# A helical minibinder against a CHY-type domain

The starting design was an 80-residue minibinder that rested its first and third helices against its target, a CHY-type domain-containing protein.

Target sequence: MPKVYGATVDKETRCIHYHTPYDIIAIKFKCCEKYYPCFKCHNESEKHRPKRWHSDEFQVNAIMCGVCGHEMSIETYMMSEACPECDAHFNNRCKFHYHHYFEI

Starting binder: NRRLERIISQIMVLIRRALRRANALRRRLQAVIRRGGPAAAGSAEGRRLQRQIAAVQRVIRRLLRRMRAHAKEQDRLENQ

Modelled complex:
């Protein structure tokens, strides 16, 4: 399982900002290639300007399930309501924050 | 704002459908290439599938832009 940076509060990549039972993903940031639980964790830990994955890059494996460690592409994550490997359910409200991670 | 959340959720349904369609078309194109080799990408079927994939990708980009606009507006309202 890749290292997850930021203010995590458990082994399933929940953090101080988002820690409902469904907050179980980590996002690899284009600017530093490190996994963080959320954009707030990244922006509080890093001094560089965040770079977002462009829509032609959505086949890049930049999402990890914090329950099982499965890595998936951004587009697989967007198509899924649960981890395709372990079936742990994702937070359906994450789509309201996509603009922090992804560029069109 | 519950209205913006409903709009964003409706757009996300459309994005998921379009992503599934693009993946199905990519699988078909891969099958064409497996059967006929790399040159089969230039066949009539290969070219048709490539055009269809490109069209679906344009739809996905338009939908993502619309979703982003509404999500940015929701962020602005939540900060008031």
């Amino acid at each position: 399982m890749p290292k997850v940076y930021g203010a995590t509060v458990d082994k399933e990549t929940r953090c101080i900002h988002y820690h409902t039972p469904y907050d179980i993903i980590a996002i690899k940031f284009k600017c530093c290639e490190k996994y963080y639980p959320c954009f707030k964790c990244h922006n509080e830990s890093e001094k560089h300007r965040p770079k977002r994955w462009h829509s032609d890059e959505f086949q890049v494996n930049a999402i990890m399930c914090g329950v099982c460690g499965h890595e998936m592409s951004i587009e697989t994550y967007m198509m899924s309501e649960a981890c395709p490997e372990c079936d742990a359910h994702f937070n359906n409200r994450c789509k309201f924050h996509y603009h922090h991670y992804f560029e069109i | 704002n519950r209205r913006l959340e409903r709009i964003i959720s409706q757009i996300m349904v459309l994005i998921r459908r379009a992503l599934r369609r693009a993946n199905a078309l990519r699988r078909r194109l891969q099958a064409v290439i497996r059967r006929g080799g790399p040159a089969a990408a230039g066949s009539a079927e290969g070219r048709r599938l490539q055009r269809q994939i490109a069209a679906v990708q344009r739809v996905i980009r338009r939908l993502l832009r619309r979703m982003r606009a509404h999500a940015k507006e929701q962020d602005r309202l939540e900060n008031q």

Helix 1 ran from the target's Phe96 across Met78 and Met79, with salt bridges along the way. Helix 3 lay over the target's Tyr98, His99 and Ile104. Nothing was measured in the laboratory; all structures and binding effects were computed. Each candidate carried binder mutations made on the current lead, initially the starting design.

## Glu5 to Trp and Asp75 to Tyr

The binder's Glu5 paired with target Arg93 and touched Phe96, while its Asp75 hydrogen-bonded to target His99. With both made aromatic, predicted binding was much weaker. The candidate could not be placed reliably, so lost polar contacts and added bulk were only possible causes.

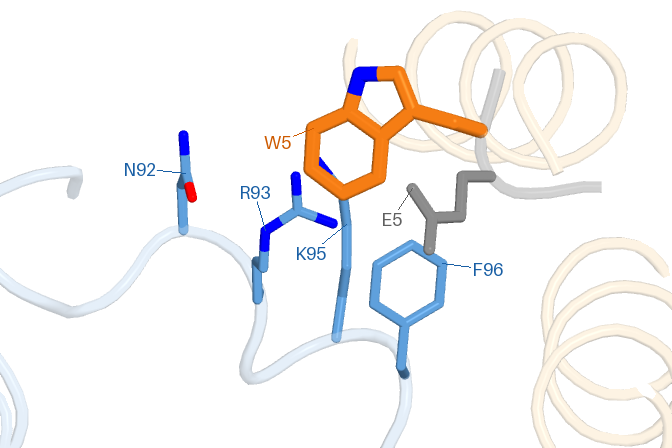
Glu5 to Trp, with the old side chain gray, the new one orange, and target Asn92, Arg93, Lys95 and Phe96 blue. Throughout, dashed lines are the polar contacts of just the one model drawn; a bond that most other predictions lack is treated as absent in the text.

## Arg68 to Tyr

Arg68, on helix 3, leaned against target His99. Tyrosine here was predicted to stabilize the complex greatly, and this candidate became the current lead. The ring nestled among target Tyr98, His99, Phe102 and Ile104, with hydrogen bonds to the backbone of Tyr98 and Phe102. A broad ring with a polar tip probably suited this mix of nonpolar surface and exposed backbone.

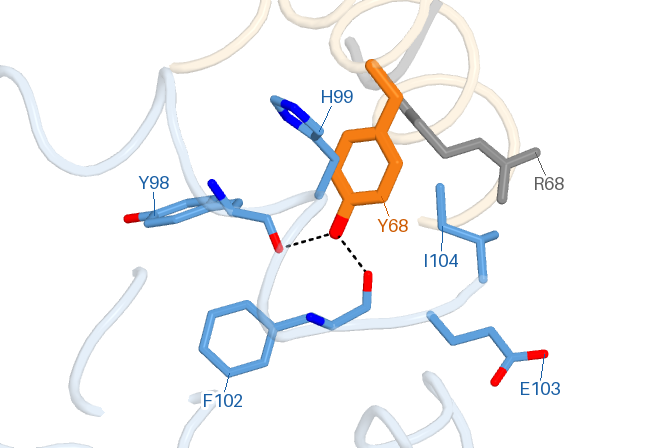
Arg68 to Tyr among target Tyr98, His99, Phe102 and Ile104.

## Tyr68 to Gln and Asp75 to Glu

Next, that tyrosine became glutamine, and binder Asp75, by now hydrogen-bonded to target His99 and His100, became glutamate. Predicted binding was stronger, and both mutations were carried forward. Gln68 still touched target His99 and bonded to the Phe102 backbone. The binder's longer Glu75 kept its histidine bonds and also lay against target His100. Extra reach may have helped, but neither mutation was tested alone.

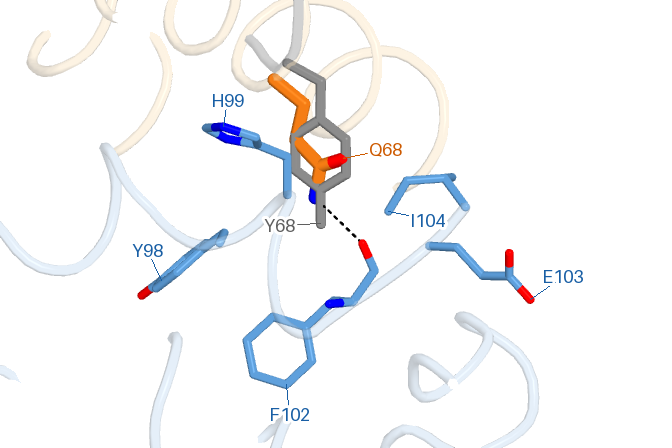
Tyr68 to Gln beside target Tyr98, His99, Phe102 and Ile104.

## Lys72 to Arg and Gln74 to His

On helix 3, Lys72 touched target His99 near the similarly charged Arg52, and Gln74 grazed target Phe96. Mutating both left predicted binding about the same, and the current lead stayed. Arg72 kept the lysine's charge and neighbours, while His74 found no lasting partner.

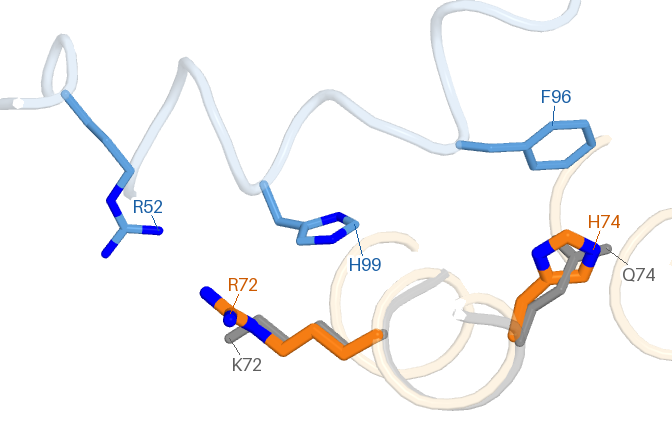
Lys72 to Arg and Gln74 to His, with target Arg52, Phe96 and His99.

## Ser9 to Leu, Leu19 to Val, Leu64 to Met and Lys72 to Tyr

Binder Ser9 brushed target Lys95, and Leu19 lay against target Glu75, Met78 and Met79. On helix 3, Leu64 met target Met78 and Ile104, and Lys72 met target His99. Together, the mutations were predicted to destabilize the complex severely. No dependable arrangement emerged to show which was responsible.

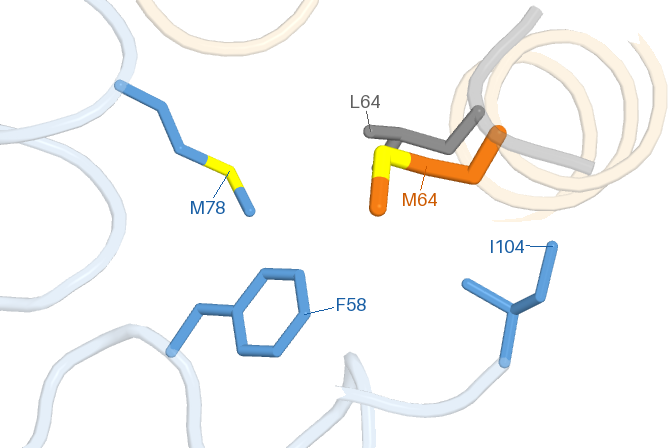
Leu64 to Met near target Phe58, Met78 and Ile104.

## Lys72 to Arg

This candidate changed only binder Lys72, the neighbour of target His99 and Arg52. Predicted binding was essentially unchanged, and the mutation was not kept. Arginine preserved both the histidine contact and the nearby like charge, which probably made the two side chains interchangeable.

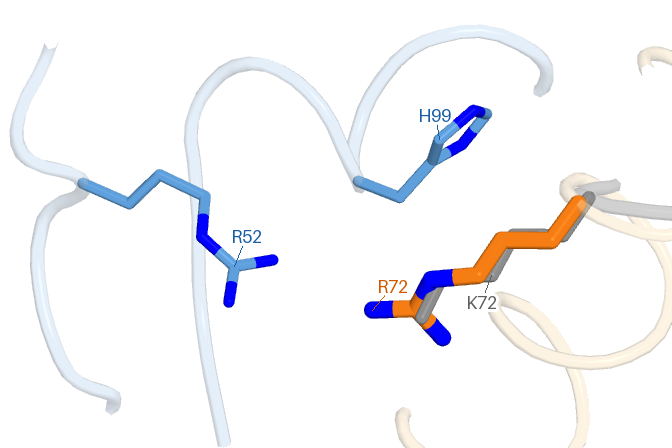
Lys72 to Arg beside target Arg52 and His99.

## Leu19 to His

Leu19, on helix 1, covered target Glu75, Met78 and Met79. Histidine in its place made predicted binding far weaker. It gained a hydrogen bond to target Glu75 but lost Met78, and binder Asn23 came away from target Met79. The new polar bond apparently could not replace leucine's fit against the methionines.

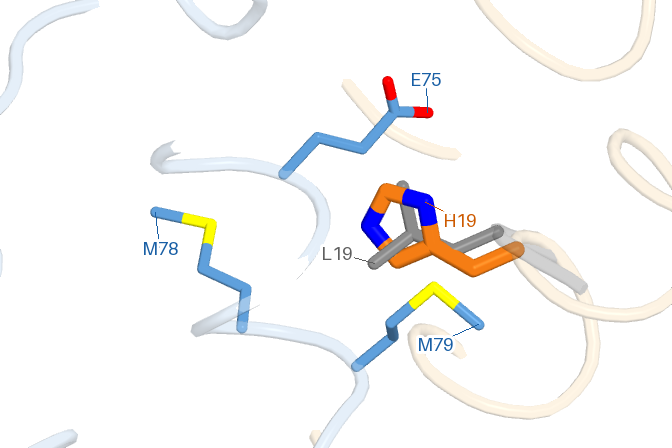
Leu19 to His with target Glu75, Met78 and Met79.

## Glu5 to Asp, Arg20 to Glu, Arg26 to Glu and Arg65 to Pro

The binder's Glu5 and Arg26 formed salt bridges with target Arg93 and Glu75, respectively. Its Arg20 bonded to the backbone of target Met79, and its Arg65 touched target Ile104. Predicted binding fell sharply for this candidate, whose position on the target was uncertain. Reversed charges near an acidic patch and a proline within a helix were plausible causes, though neither was isolated.

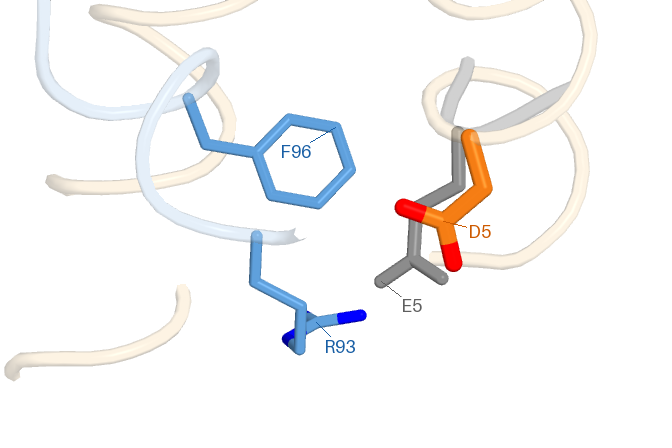
Glu5 to Asp, overlaid on the earlier design's pose, with target Arg93 and Phe96.

## Arg26 to Met

Here binder Arg26, the salt-bridge partner of target Glu75, was mutated alone. Methionine was predicted to destabilize the complex greatly. Long but uncharged, it held no steady contact with the target, suggesting that the charge pair had secured this end of helix 1.

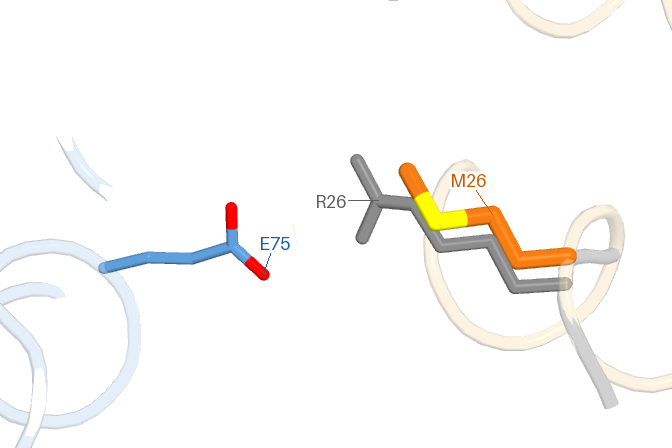
Arg26 to Met near target Glu75.

## Ala71 to Leu and Lys72 to Arg

On helix 3, Ala71 sat against target Phe96 and Lys72 against target His99. With leucine and arginine there, predicted binding was much weaker. Leu71 reached both target rings, Arg72 lost His99, and distant contacts slipped, including binder Ile8 on target Lys95. Since Lys72 to Arg alone had been neutral, leucine's bulk was the likely cause.

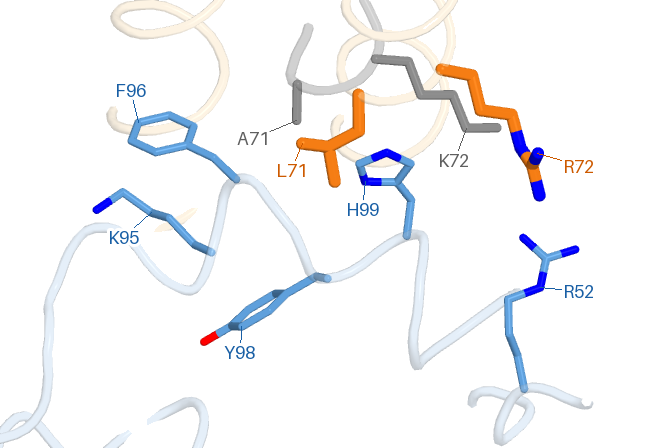
Ala71 to Leu and Lys72 to Arg, with target Arg52, Lys95, Phe96, Tyr98 and His99.

## Arg16 to Asn

Binder Arg16 paired with target Glu81, lay along Met79 and bonded to the backbone of Met78 and Ser80. Predicted binding was weaker with asparagine, which only skimmed target Glu81 and Asn92. Binder Leu19 and Asn23 also lost contacts. The position seemed to need length, positive charge or both.

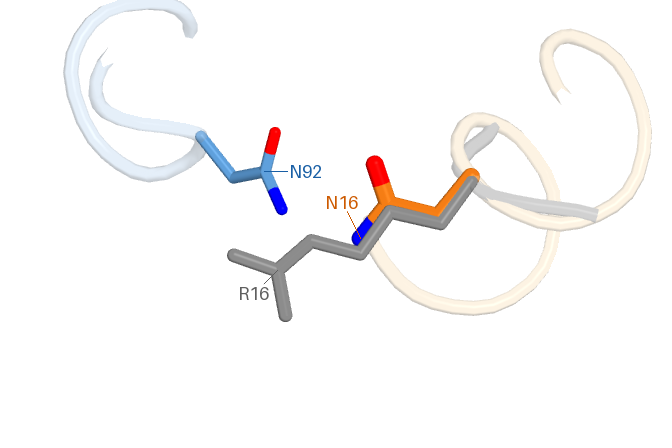
Arg16 to Asn near target Asn92, with the old binder overlaid on the new pose.

## Arg16 to Lys, Asn23 to Val, Gln68 to Tyr and Lys72 to Arg

On helix 1, Arg16 bridged to target Glu81, and Asn23 touched target Met79. On helix 3, Gln68 and Lys72 met target His99, with Gln68 also bonding to the target's Phe102 backbone. The combination was predicted to stabilize the complex and became the current lead.

Lys16 gave up arginine's backbone bonds but kept the salt bridge and lay across target Met78 and Met79. Val23 offered Met79 a nonpolar neighbour, Tyr68 regained its earlier contacts, and Arg72 behaved as lysine had. Better nonpolar packing may explain the gain, but no single mutation could take the credit.

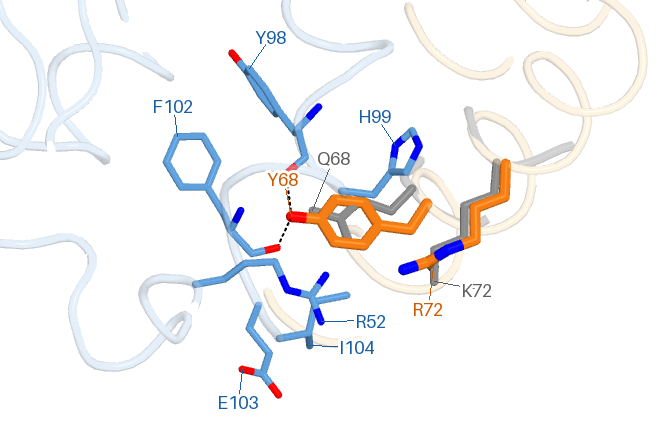
Gln68 to Tyr and Lys72 to Arg, with target Arg52, Tyr98, His99, Phe102 and Ile104.

## Ile8 to Asp, Arg20 to Phe, Tyr68 to Gln and Gln74 to Val

The binder's Ile8 rested on target Lys95 and Phe96, and its Arg20 held target Met79. Its Tyr68 spanned target Tyr98, His99, Phe102 and Ile104, while its Gln74 had no steady partner. Predicted binding became far weaker. Asp8 lost target Lys95, Phe20 lost the backbone bond to Met79, and Gln68 lost Tyr98; Val74 merely grazed Phe96. Placing a charge against the target's Phe96 ring may have been costly, although the effects could not be separated.

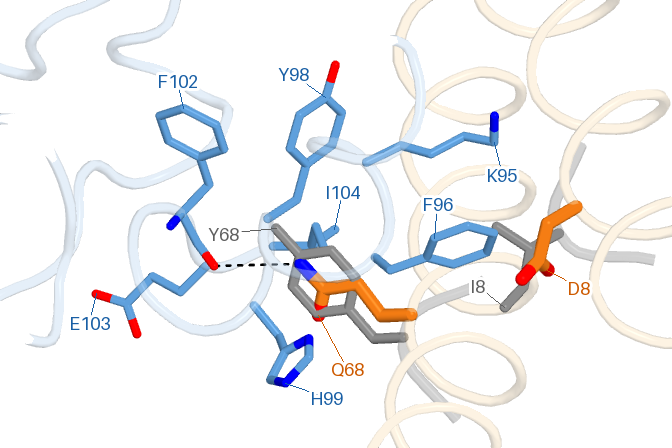
Tyr68 to Gln and Ile8 to Asp, with target Lys95, Phe96, Tyr98, His99, Phe102 and Ile104.

## Lys16 to Ile, Leu19 to Trp, Arg20 to Met and Ala71 to Thr

Binder Lys16, Leu19 and Arg20 gathered around target Met79, and binder Ala71 touched target Phe96. This set was predicted to destabilize the complex substantially. Trp19 reached target Phe58 and bonded to target Glu75, and Thr71 bonded to target His99, but Ile16 and Met20 hardly met the target. Losing the Glu81 salt bridge and the Met79 backbone bond may have outweighed the additions.

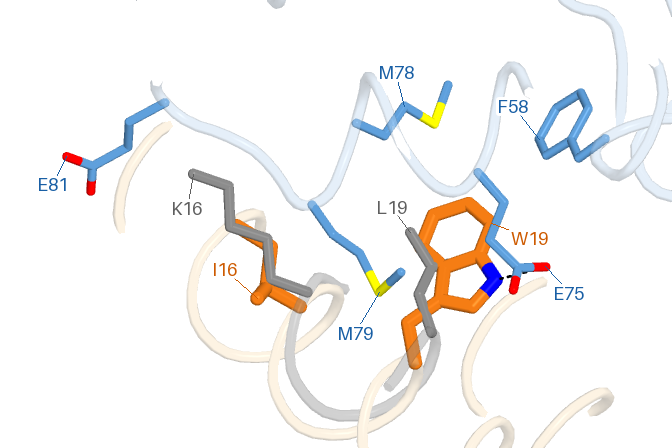
Leu19 to Trp and Lys16 to Ile, with target Phe58, Glu75, Met78, Met79 and Glu81.

## Leu19 to Ala, Arg65 to Leu, Ala71 to Arg and Glu75 to Tyr

The binder's Leu19, Arg65 and Ala71 touched the target's methionine pair, Ile104 and Phe96, respectively, and its Glu75 bonded to target His99 and His100. Replacing all four gave much weaker predicted binding. Without a trustworthy pose, a gap at position 19 and crowding at 71 remained conjectures.

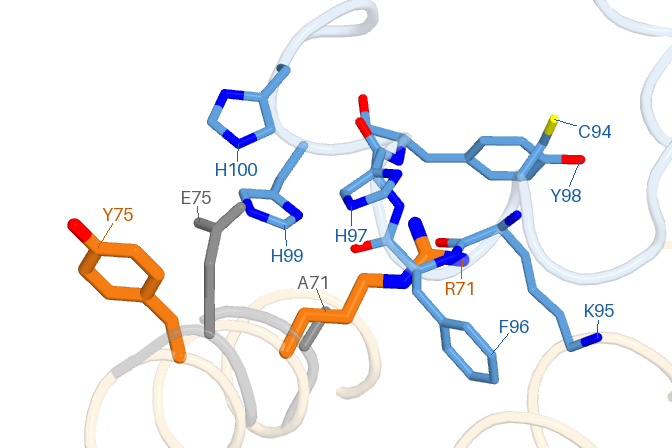
Binder Glu75 to Tyr and Ala71 to Arg, overlaid on the earlier design's pose, with target Cys94 through His100.

## Ala39 to Arg and His70 to Tyr

Neither Ala39, on helix 2, nor His70, on helix 3, had a lasting contact with the target. Predicted binding held roughly level, so the current lead was retained. The new side chains also stayed clear of the target, which probably explained the indifference.

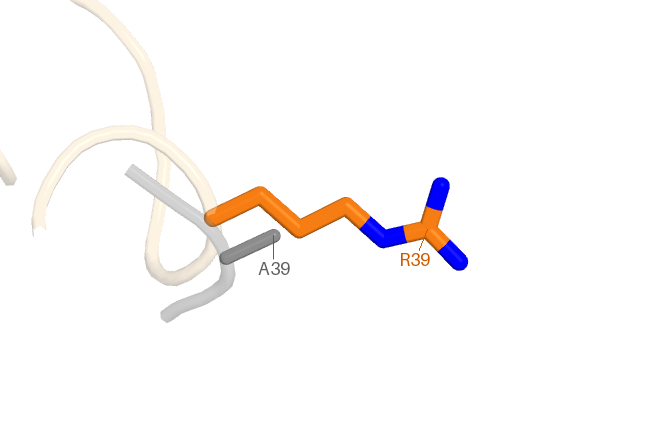
Ala39 to Arg, with no target residue close enough to show.

## Glu5 to Ser, Ser9 to Asp, Lys16 to Glu and Glu75 to Phe

Binder Glu5 and Lys16 paired with target Arg93 and Glu81, respectively. Binder Ser9 brushed target Lys95, and binder Glu75 held target His99 and His100. A large destabilization was predicted, and no reliable binding geometry emerged. Removing polar partners and setting an acid opposite target Glu81 could both have contributed.

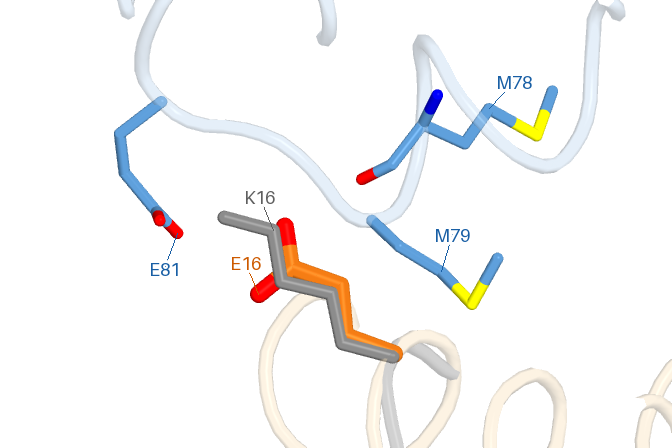
Lys16 to Glu, overlaid on the earlier design's pose, with target Met78, Met79 and Glu81.

## Arg61 to Lys

Arg61, on helix 3, formed a salt bridge with target Asp56 and touched Ile104. Lysine made no appreciable difference to predicted binding and was not carried forward. It kept the same contacts, suggesting that either long, positive side chain could serve.

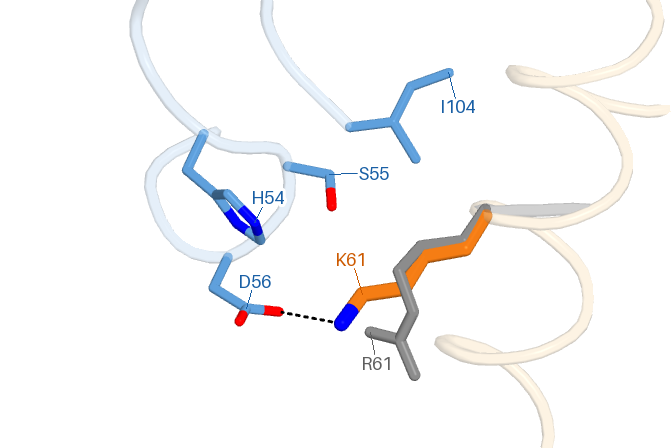
Arg61 to Lys with target His54, Ser55, Asp56 and Ile104.

## What this target wanted from a binder

The best design was the candidate that combined Lys16, Val23, Tyr68 and Arg72 with the inherited binder Glu75. Its predicted binding was far stronger than the starting design's, and its interface was modelled with confidence.

Final binder: NRRLERIISQIMVLIKRALRRAVALRRRLQAVIRRGGPAAAGSAEGRRLQRQIAAVQRVIRRLLRRMYAHAREQERLENQ

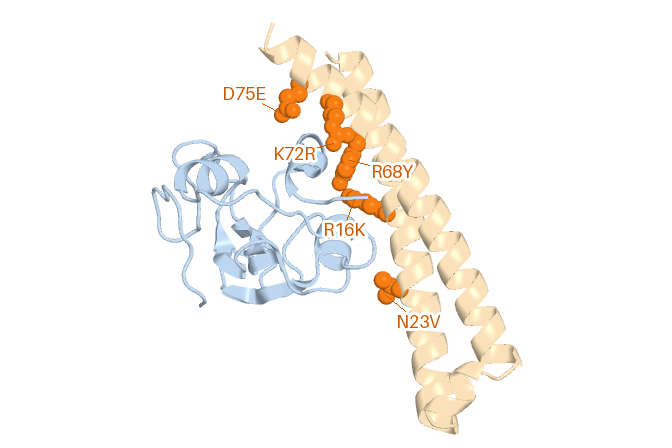
The final complex, with the target pale blue, the binder pale orange, and side chains that differ from the start as orange spheres.

On helix 1, the predictions favored nonpolar packing flanked by matched charges. Binder Ile8, Met12, Leu19 and Val23 covered the target from Phe96 to Met78 and Met79. Long, positive side chains at binder positions 16 and 26 reached target Glu81 and Glu75. Single mutations supported the choices at 16, 19 and 26, whereas binder Glu5, Ile8 and Arg20 were changed only in groups, and Met12 never.

On helix 3, they favored a side chain at 68 that could bond to the target's Phe102 backbone, as tyrosine and glutamine did, along with a small residue at 71 and an acid at 75 facing target His99 and His100. Lysine and arginine served about equally at 61 and 72.

The predictions argued against removing or reversing the salt bridges, putting a polar ring at binder position 19, or adding bulk at 71. New hydrogen bonds did not rescue candidates that gave up the existing fit around the target's methionines.